# Design review: an antibody Fv against a DUF4258 protein

The starting design is an antibody Fv directed at a DUF4258 domain-containing protein from Actinomycetes. Every structure and binding effect described here is computed, not measured.

Target sequence: MRIRVTRSARKYRIGNGHIIAALVSADAPIIDGDARTYVGVDDRGVALEIVVVPDDRRPGGWAVIHAMPTSYRIRSVGGEHREG

Starting design: VH: EVQLVESGPGLVKPSETLSLTCTVSRFSISDYSLTWIRQPPGKGLEWIGGIRPSGRTSYSSWAKSRVTISVDTSKNQFSLKLSSVTAADTAVYYCARGLDDGPSVPYGFDLWGQGTLVTVSS VL: DIQMTQSPSSLSASVGDRVTITCQSIKSLGFNPVGWYQQKPGKAPKLLIYEADTLQSGVPSRFSGSGSGTDFTLTISSLQPEDFATYYCAGPDLSSSVVTFGQGTKVEIK

Computed backbone of the complex, before any changes:
């Protein structure tokens, strides 16, 4: 399937190849309206959370709007950002 | 210099259709997500709806039955039509541009028109 | 449509004060697509912060954003005379494709 990575999906600087690898390895997504949330392990062994929606620029394609290491989800309670 | 300008009648009678145009300069509306936002006098901001480069629209739940947003790429304009107006639709109406190229909903409204007051009065 | 609740509705502060405004969504926004806007009387809103914590170009560094999930915060580290305004948060709901603004927070001179 054709996949476009949007600007919002690059916040955590996950390369396109890693995103694709995680999507290929992922279990069935959680579906919320048009959004699909995948959790998969990329080619480096990093577990990624990836959200895709239908691409409004390319019919039949998908757009990645979020890509983040799953470890980041539970660590931010104290208001701390990732260093850097 | 102003990049988005709202235009249209400042006075609309109850039950009629409010019709506004946003004229855009210095960027192509085909490249950005675009939105309409309103503000009743003395009240907060209320998102109405938006349109993506693909032509896909989205609307707030109250707007779905009464609002149409459309584009005219040859004039670099996009428009708002709000049918069956009442006094509750009196507000300053803004057009704005979304910052990101995302497909679901524009966010980061980084350019705004100056707004135009539309009064609904019998 | 999701609800975005700002606190406080208004506050009074002096020049130099640290000001904190919160915004809470009823539903987790996941990837934190929250924006913060400043509006002065008679003017259009101005974007300050996007994606919860990213400073818009040209916005002074005394403005900062933080938060994730349902709870988001705008901080002004040292309030300046030009910062007396009304502040709004806004965020999208991915499932409905609808954006919601918070009700606003008016920051006034003490």
């Amino acid at each position: 399937m054709r996949i476009r990575v949007t600007r919002s999906a690059r916040k955590y600087r996950i390369g396109n190849g890693h995103i694709i690898a995680a999507l290929v390895s992922a279990d069935a997504p959680i579906i919320d309206g048009d959004a699909r949330t995948y959790v998969g392990v990329d080619d480096r062994g990093v577990a990624l959370e990836i959200v895709v929606v239908p691409d409004d620029r390319r019919p039949g394609g998908w757009a990645v709007i979020h890509a983040m290491p799953t470890s980041y989800r539970i660590r931010s309670v104290g208001g701390e950002h990732r260093e850097g | 210099e102003v990049q988005l300008v709202e235009s249209g009648p400042g006075l609309v009678k109850p039950s009629e259709t409010l019709s506004l145009t946003c004229t855009v300069s210095r960027f192509s509306i085909s490249d950005y997500s675009l939105t309409w936002i309103r503000q009743p006098p003395g009240k907060g901001l209320e998102w109405i709806g938006g349109i993506r480069p693909s032509g896909r629209t989205s609307y707030s739940s109250w707007a779905k039955s009464r609002v149409t947003i459309s584009v005219d790429t040859s004039k670099n304009q996009f428009s708002l039509k709000l049918s069956s107006v009442t006094a509750a639709d009196t507000a300053v109406y803004y057009c704005a541009r979304g910052l990101d190229d995302g497909p679901s909903v524009p966010y980061g409204f980084d350019l705004w028109g100056q707004g135009t007051l539309v009064t609904v009065s019998s | 449509d999701i609800q975005m609740t700002q606190s406080p509705s208004s506050l009074s502060a002096s020049v130099g004060d640290r000001v904190t405004i919160t915004c809470q969504s009823i539903k987790s926004l996941g990837f934190n697509p929250v924006g913060w806007y400043q509006q002065k009387p008679g003017k259009a809103p101005k974007l300050l912060i996007y994606e919860a914590d990213t400073l818009q170009s040209g916005v002074p560094s005394r403005f900062s954003g933080s938060g994730s999930g349902t709870d988001f915060t705008l901080t002004i580290s040292s309030l300046q005379p030009e910062d007396f305004a009304t502040y709004y948060c806004a965020g999208p709901d991915l499932s409905s494709s609808v954006v919601t603004f918070g009700q606003g927070t008016k920051v006034e001179i003490k």

Numbering is sequential along each chain, and antibody residues are marked heavy or light.

Heavy Pro103, in CDR-H3, rests against target Val53, Asp56, Ala63 and Ile65. Light Phe31 covers target Ile65 and His66 on the same strand surface, while CDR-H2 leans on the Asp56 loop. Salt bridges join heavy Asp101 to target Arg4, light Lys27 to target Asp32, and light Asp53 to target Lys11.

## The light-chain edge and the target's Asp56 loop

Light Gly30Arg replaces a CDR-L1 glycine that only grazes target Arg73. The mutant is predicted to bind worse than the starting design, which remains the reference, meaning the best design so far. No reliable pose emerges to explain why.

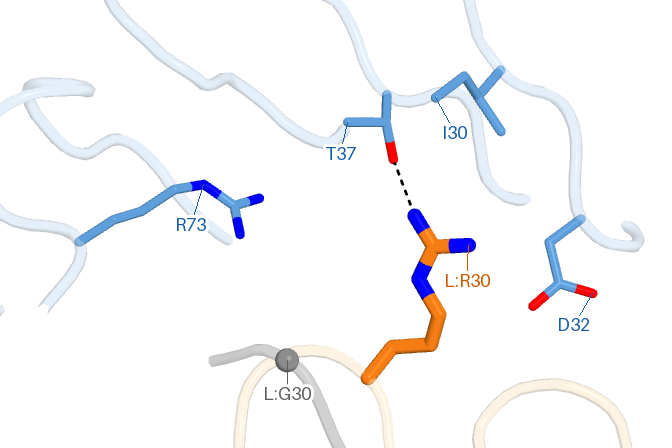
Light Gly30Arg near target Asp32, Thr37 and Arg73, with the old residue gray, the new one orange and the target blue. Throughout, dashed lines are the polar contacts of just the one model drawn; the description keeps to bonds found in a majority of the models.

Heavy Ser58Tyr alters a CDR-H2 residue with no lasting contact, while heavy Pro103Asn replaces the proline on the target's Val53 and Ile65 patch. Predicted binding is about the same, and neither edit is kept. Heavy Tyr58 stays unengaged, but the asparagine hydrogen-bonds to target Arg4 and the Pro54 backbone, perhaps offsetting lost packing.

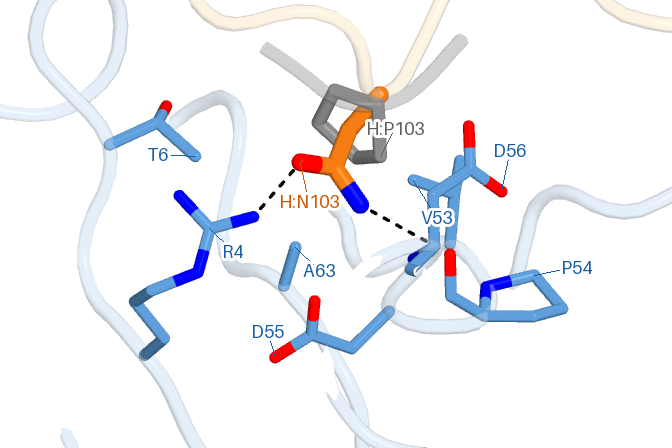
Heavy Pro103Asn among target Arg4, Pro54, Asp56 and Ala63.

Light Tyr50Val shrinks a framework residue that brushes target Arg7. The modelled interaction holds level, so the reference stands. Valine makes no stable contact, suggesting that the ring contributes little. Elsewhere, heavy Arg56 pairs with target Asp56, and light Asp93 nears the like-charged target Asp32.

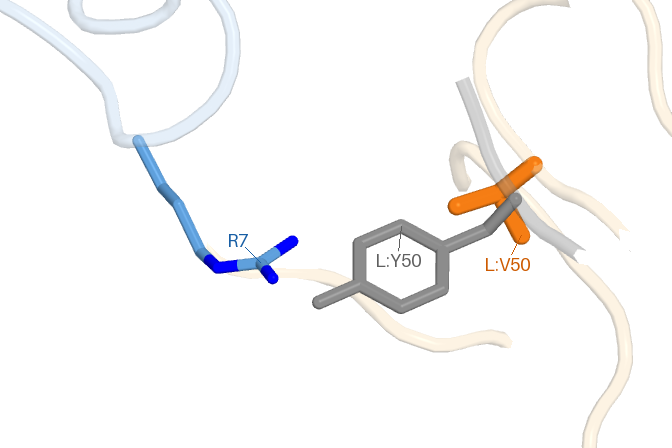
Light Tyr50Val beside target Arg7.

Heavy Ser54Thr adds a methyl group to a CDR-H2 residue lying against target Asp56. It leaves predicted binding essentially unchanged and is set aside. Threonine hydrogen-bonds to that aspartate and touches target Arg57, apparently for little net gain.

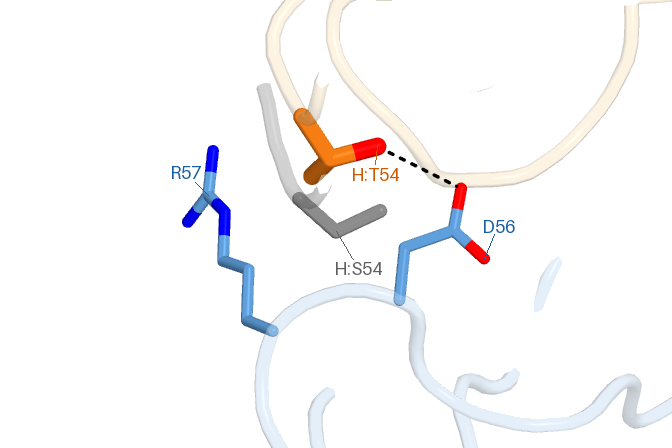
Heavy Ser54Thr with target Asp56 and Arg57.

## CDR-H3 and CDR-L1 across the helix and strands

Heavy Asp100Glu, Pro103Asn and Val105Trp come together in CDR-H3. The aspartate skims target Thr6, Arg7 and Ser8, the proline sits on the strand patch, and the valine has no steady partner. The combination is predicted to boost binding and becomes the reference.

Heavy Glu100 forms a salt bridge with target Arg7 and a hydrogen bond to the Ser8 backbone, plausibly through its longer reach. Heavy Asn103 bonds to target Arg4 and the backbone of Pro54 and Asp56. Heavy Trp105 meets target Ile65, which light Leu94 releases. No single edit can take the credit.

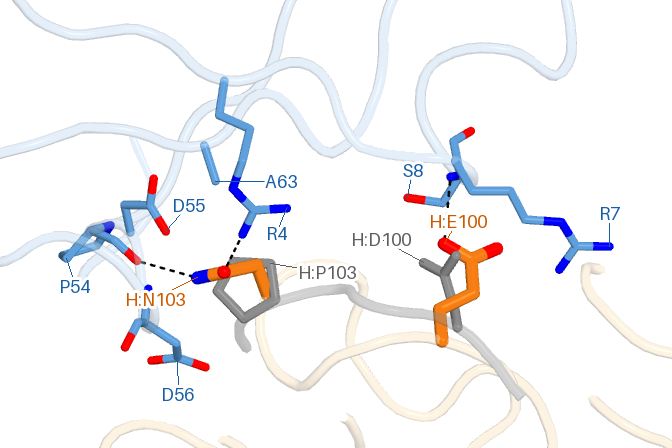
Heavy Pro103Asn and Asp100Glu with target Arg4, Arg7, Ser8, Pro54 and Asp56.

Heavy Ser104Asp is combined with light Phe31Ser and Asp53Ser. In the reference, the serine hydrogen-bonds to target Thr6 and Ser8, the phenylalanine covers Ile65 and His66, and the aspartate pairs with Lys11. The modelled interaction gets far weaker, and the edits are dropped. The mutant cannot be placed reliably, possibly because polar and hydrophobic anchors change at once.

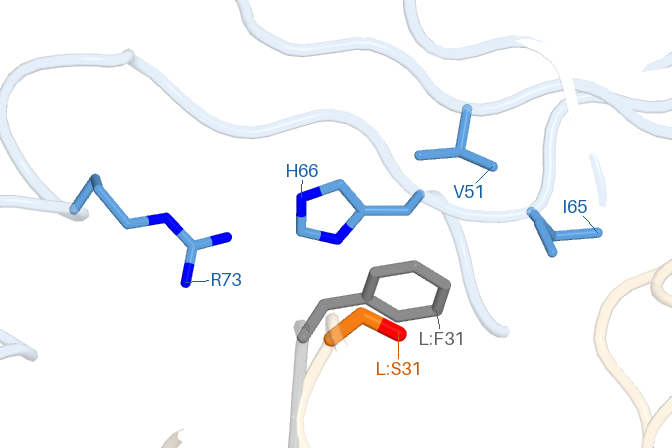
Light Phe31Ser, overlaid on the reference pose, near target Val51, Ile65 and His66.

Heavy Ser104Thr changes the same serine, alongside heavy Tyr107Phe, at a ring touching target Ser8, and light Gly30Pro, where the backbone now bonds to target Arg73. This mutant is predicted to bind far worse and is not kept. Its pose is uncertain. Threonine's branch or proline's rigidity could distort a loop, but the effects cannot be separated.

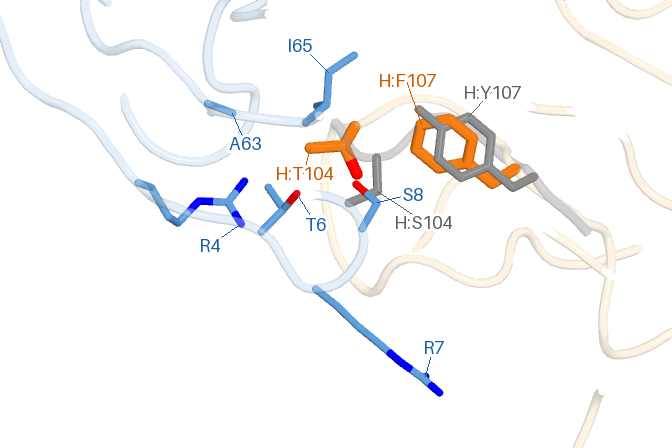
Heavy Ser104Thr and Tyr107Phe near target Thr6, Ser8 and Ile65.

Heavy Asp101Ser and light Phe31Ile replace the salt-bridge partner of target Arg4 and the ring over target Ile65 and His66. Predicted binding hardly moves, leaving the reference in place. The serine hydrogen-bonds to target Arg57, which loses its bond to the heavy Asp31 backbone. Isoleucine retains the ring's contacts and adds target Val51, so an aliphatic group appears adequate here.

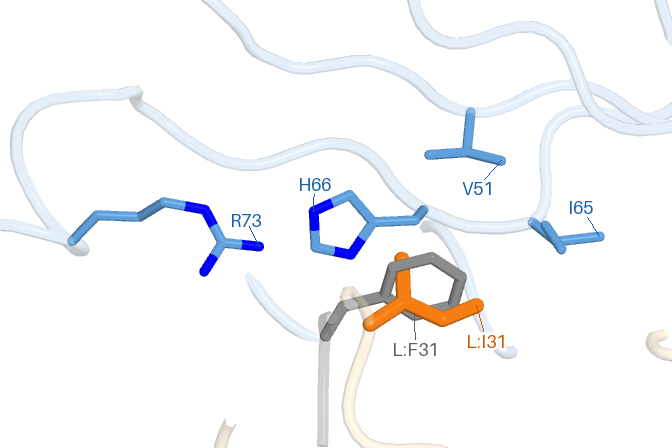
Light Phe31Ile against target Val51, Ile65 and His66.

Light Gly30Arg, Phe31Leu and Pro92Tyr alter the glycine bonded to target Arg73, the same ring, and a CDR-L3 proline without regular contact. Together they strengthen the modelled interaction and are carried forward. Light Arg30 hydrogen-bonds to target Thr37, light Leu31 covers target Val51, Ile65 and His66, and light Tyr92 finds no steady partner. Since the arginine alone is predicted to diminish binding in the starting design, its effect may depend on its neighbours or be outweighed by theirs.

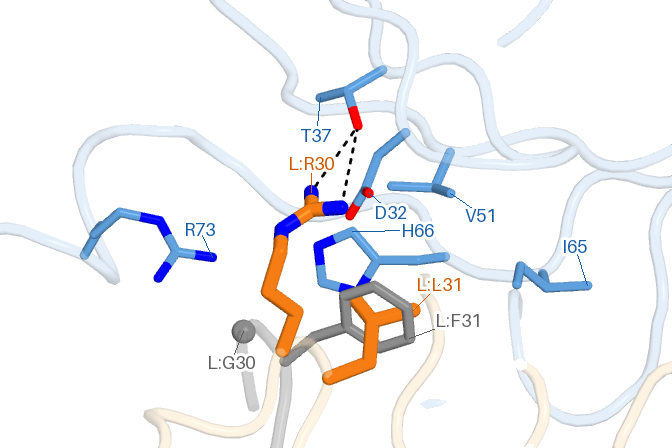
Light Phe31Leu and Gly30Arg with target Thr37, Val51, Ile65 and His66.

## The charged rim and CDR-L3

Heavy Arg52Lys swaps a CDR-H2 arginine that lies against target Asp56 and forms a salt bridge with it. The edit is predicted to diminish binding, so arginine stays. Lysine still touches the aspartate but loses the bridge, suggesting that the reach and shape of the guanidinium group matter beyond its charge.

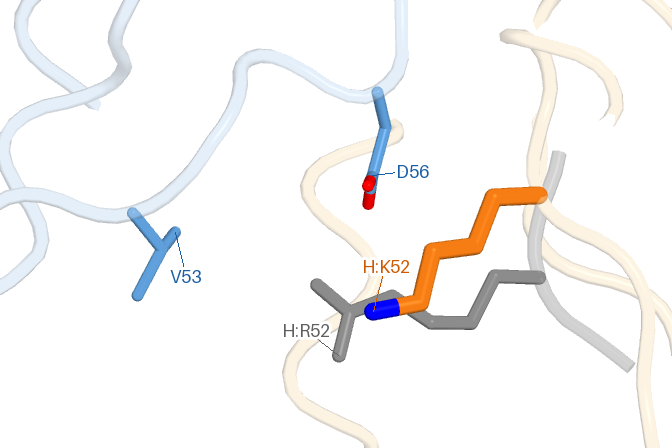
Heavy Arg52Lys near target Val53 and Asp56.

Heavy Arg56Val, light Arg30Gln and light Asp53Ala replace the partners of target Asp34, Thr37 and Lys11, respectively. Predicted binding falls sharply, and the reference is retained. No dependable pose results, though removing salt-bridging charges is a plausible cause.

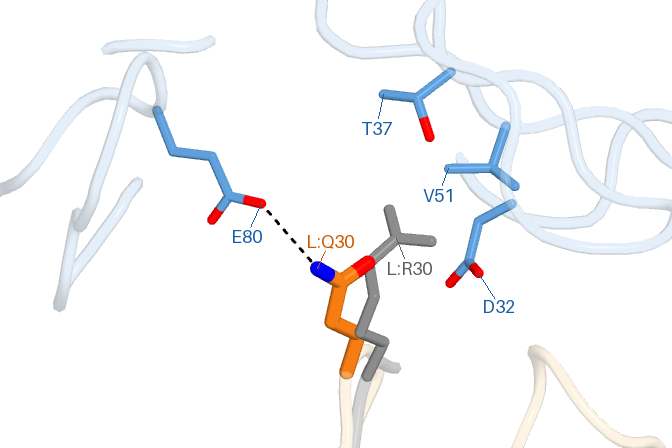
Light Arg30Gln near target Asp32, Thr37 and Val51.

Light Leu94Ile reshapes a CDR-L3 side chain now resting on target Ala35. The mutant is predicted to bind about equally well and is not adopted. Isoleucine makes the same contact, so this spot seems indifferent to the branching.

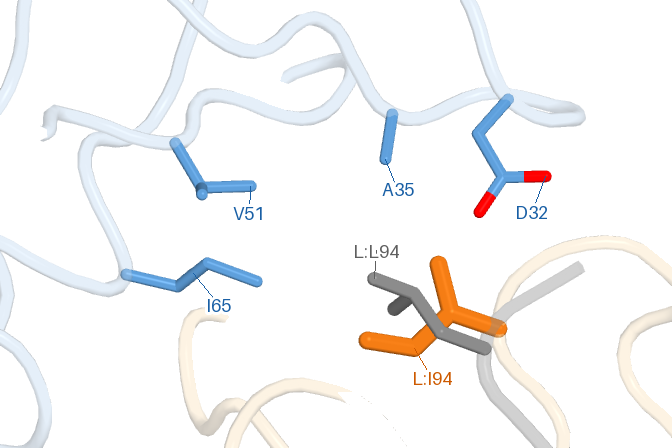
Light Leu94Ile with target Asp32, Ala35, Val51 and Ile65.

Heavy Ser54Thr, beside target Asp56, is paired with light Asp53Glu, at the CDR-L2 salt bridge to target Lys11. The pair is predicted to bind better and becomes the reference. Both residues keep their partners, so the contacts do not explain the gain. The threonine's neutral result alone comes from an earlier background and cannot settle the credit.

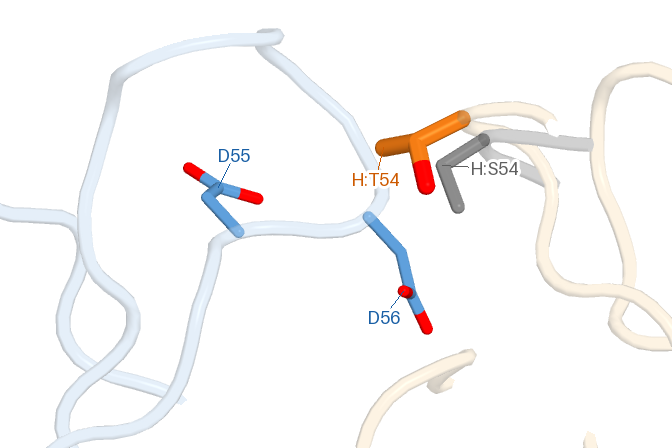
Heavy Ser54Thr beside target Asp55 and Asp56.

## In and around the central loops

Light Arg30Ser, Leu31Glu and Asn32Ser rewrite a stretch that bonds to target Thr37, covers the Ile65 patch and lightly meets Lys11. The modelled interaction becomes much weaker, and the edits are discarded. The pose is unresolved, but a carboxylate on a largely hydrophobic patch would probably be costly.

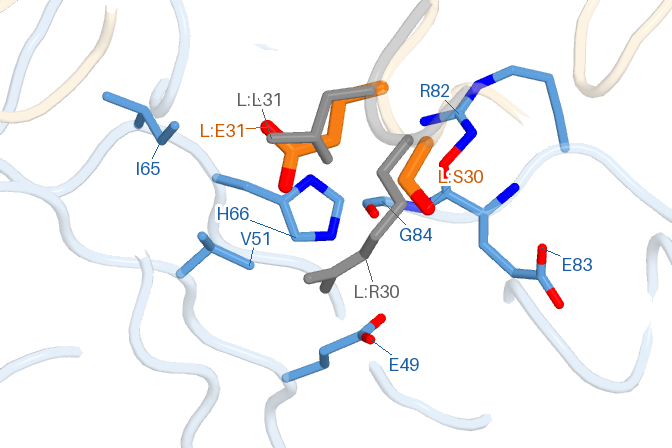
Light Leu31Glu and Arg30Ser, overlaid on the reference pose, near target Glu49, Val51, Ile65 and His66.

Heavy Gly108Ala adds a methyl group at a CDR-H3 position with no sustained target contact. It is predicted to boost binding greatly and is kept. Alanine itself remains unengaged, but heavy Asp101 gains a salt bridge to target Arg57, and heavy Trp105 settles against target Arg7 and Ser8. Restricting the backbone may favor a loop shape that fits the target.

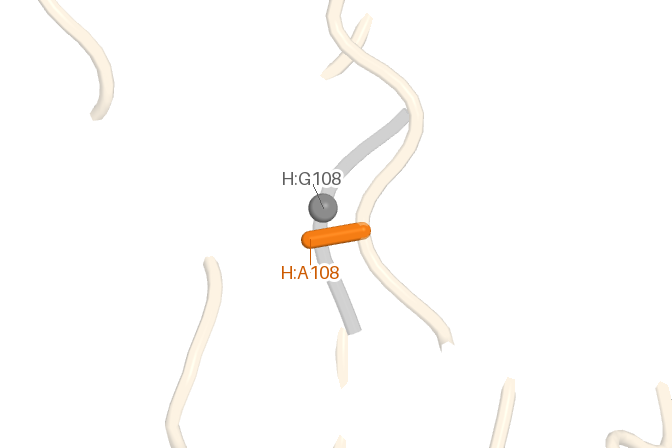
Heavy Gly108Ala, with no target residue close enough to draw.

Heavy Ser104Trp, light Glu51Trp and light Ser97Tyr introduce aromatic rings. The heavy-chain serine bonds to target Thr6 and Ser8 and touches Ile65, while the light-chain residues just reach target Ser8 and Asp34, respectively. Far worse binding is predicted, and the reference stands. Without a trustworthy pose, crowding at heavy position 104 is only a possible explanation.

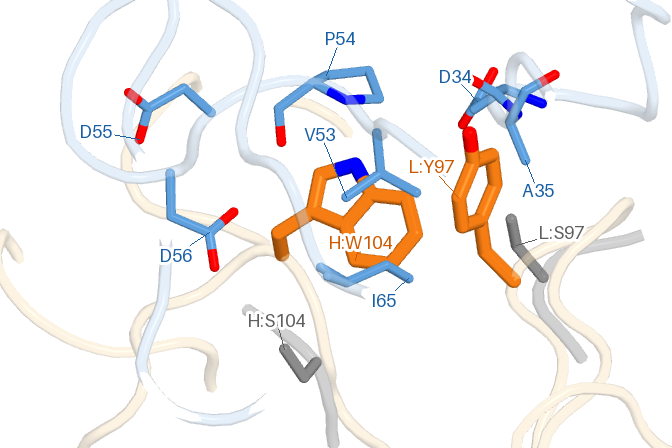
Heavy Ser104Trp and light Ser97Tyr, overlaid on the reference pose, near target Asp34, Val53, Asp56 and Ile65.

## The whole interface

The best design is the reference that includes heavy Gly108Ala, and it is predicted to bind far better than the start. It also carries heavy Ser54Thr, Asp100Glu, Pro103Asn and Val105Trp, with light Gly30Arg, Phe31Leu, Asp53Glu and Pro92Tyr.

Final design: VH: EVQLVESGPGLVKPSETLSLTCTVSRFSISDYSLTWIRQPPGKGLEWIGGIRPTGRTSYSSWAKSRVTISVDTSKNQFSLKLSSVTAADTAVYYCARGLEDGNSWPYAFDLWGQGTLVTVSS VL: DIQMTQSPSSLSASVGDRVTITCQSIKSLRLNPVGWYQQKPGKAPKLLIYEAETLQSGVPSRFSGSGSGTDFTLTISSLQPEDFATYYCAGYDLSSSVVTFGQGTKVEIK

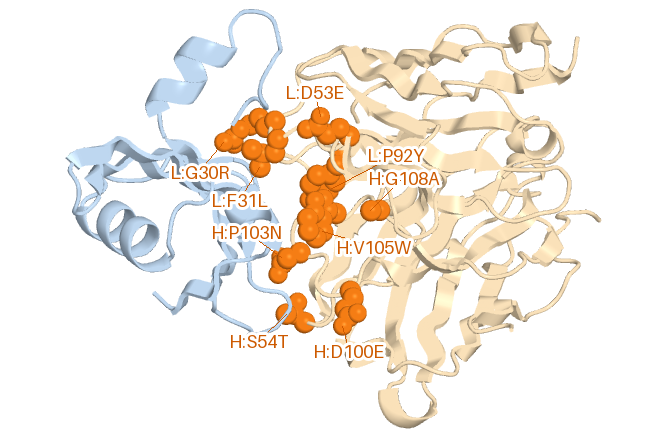
The final complex, with the target pale blue, the antibody pale orange and the changed side chains as orange spheres.

In this confidently modelled complex, CDR-H3 carries much of the interface. The predictions favor alanine over glycine at heavy 108, supporting a loop in which heavy Asp101 pairs with target Arg4 and Arg57, heavy Asn103 bonds to the target backbone, and heavy Trp105 covers the helix. A small hydroxyl side chain seems to suit heavy 104: every replacement of the serine accompanies a large predicted loss, though always with other edits.

On the strands, the predictions favor a hydrophobic residue at light 31 and accept leucine or isoleucine at light 94. Around the rim, they favor arginine over lysine at heavy 52, facing target Asp56. Less certainly, they favor arginine at heavy 56, facing target Asp34, and an acid at light 53, although its bridge to target Lys11 is not among the final contacts. The combinations to avoid put polar residues on the hydrophobic patch, strip the rim's charges or enlarge heavy Ser104.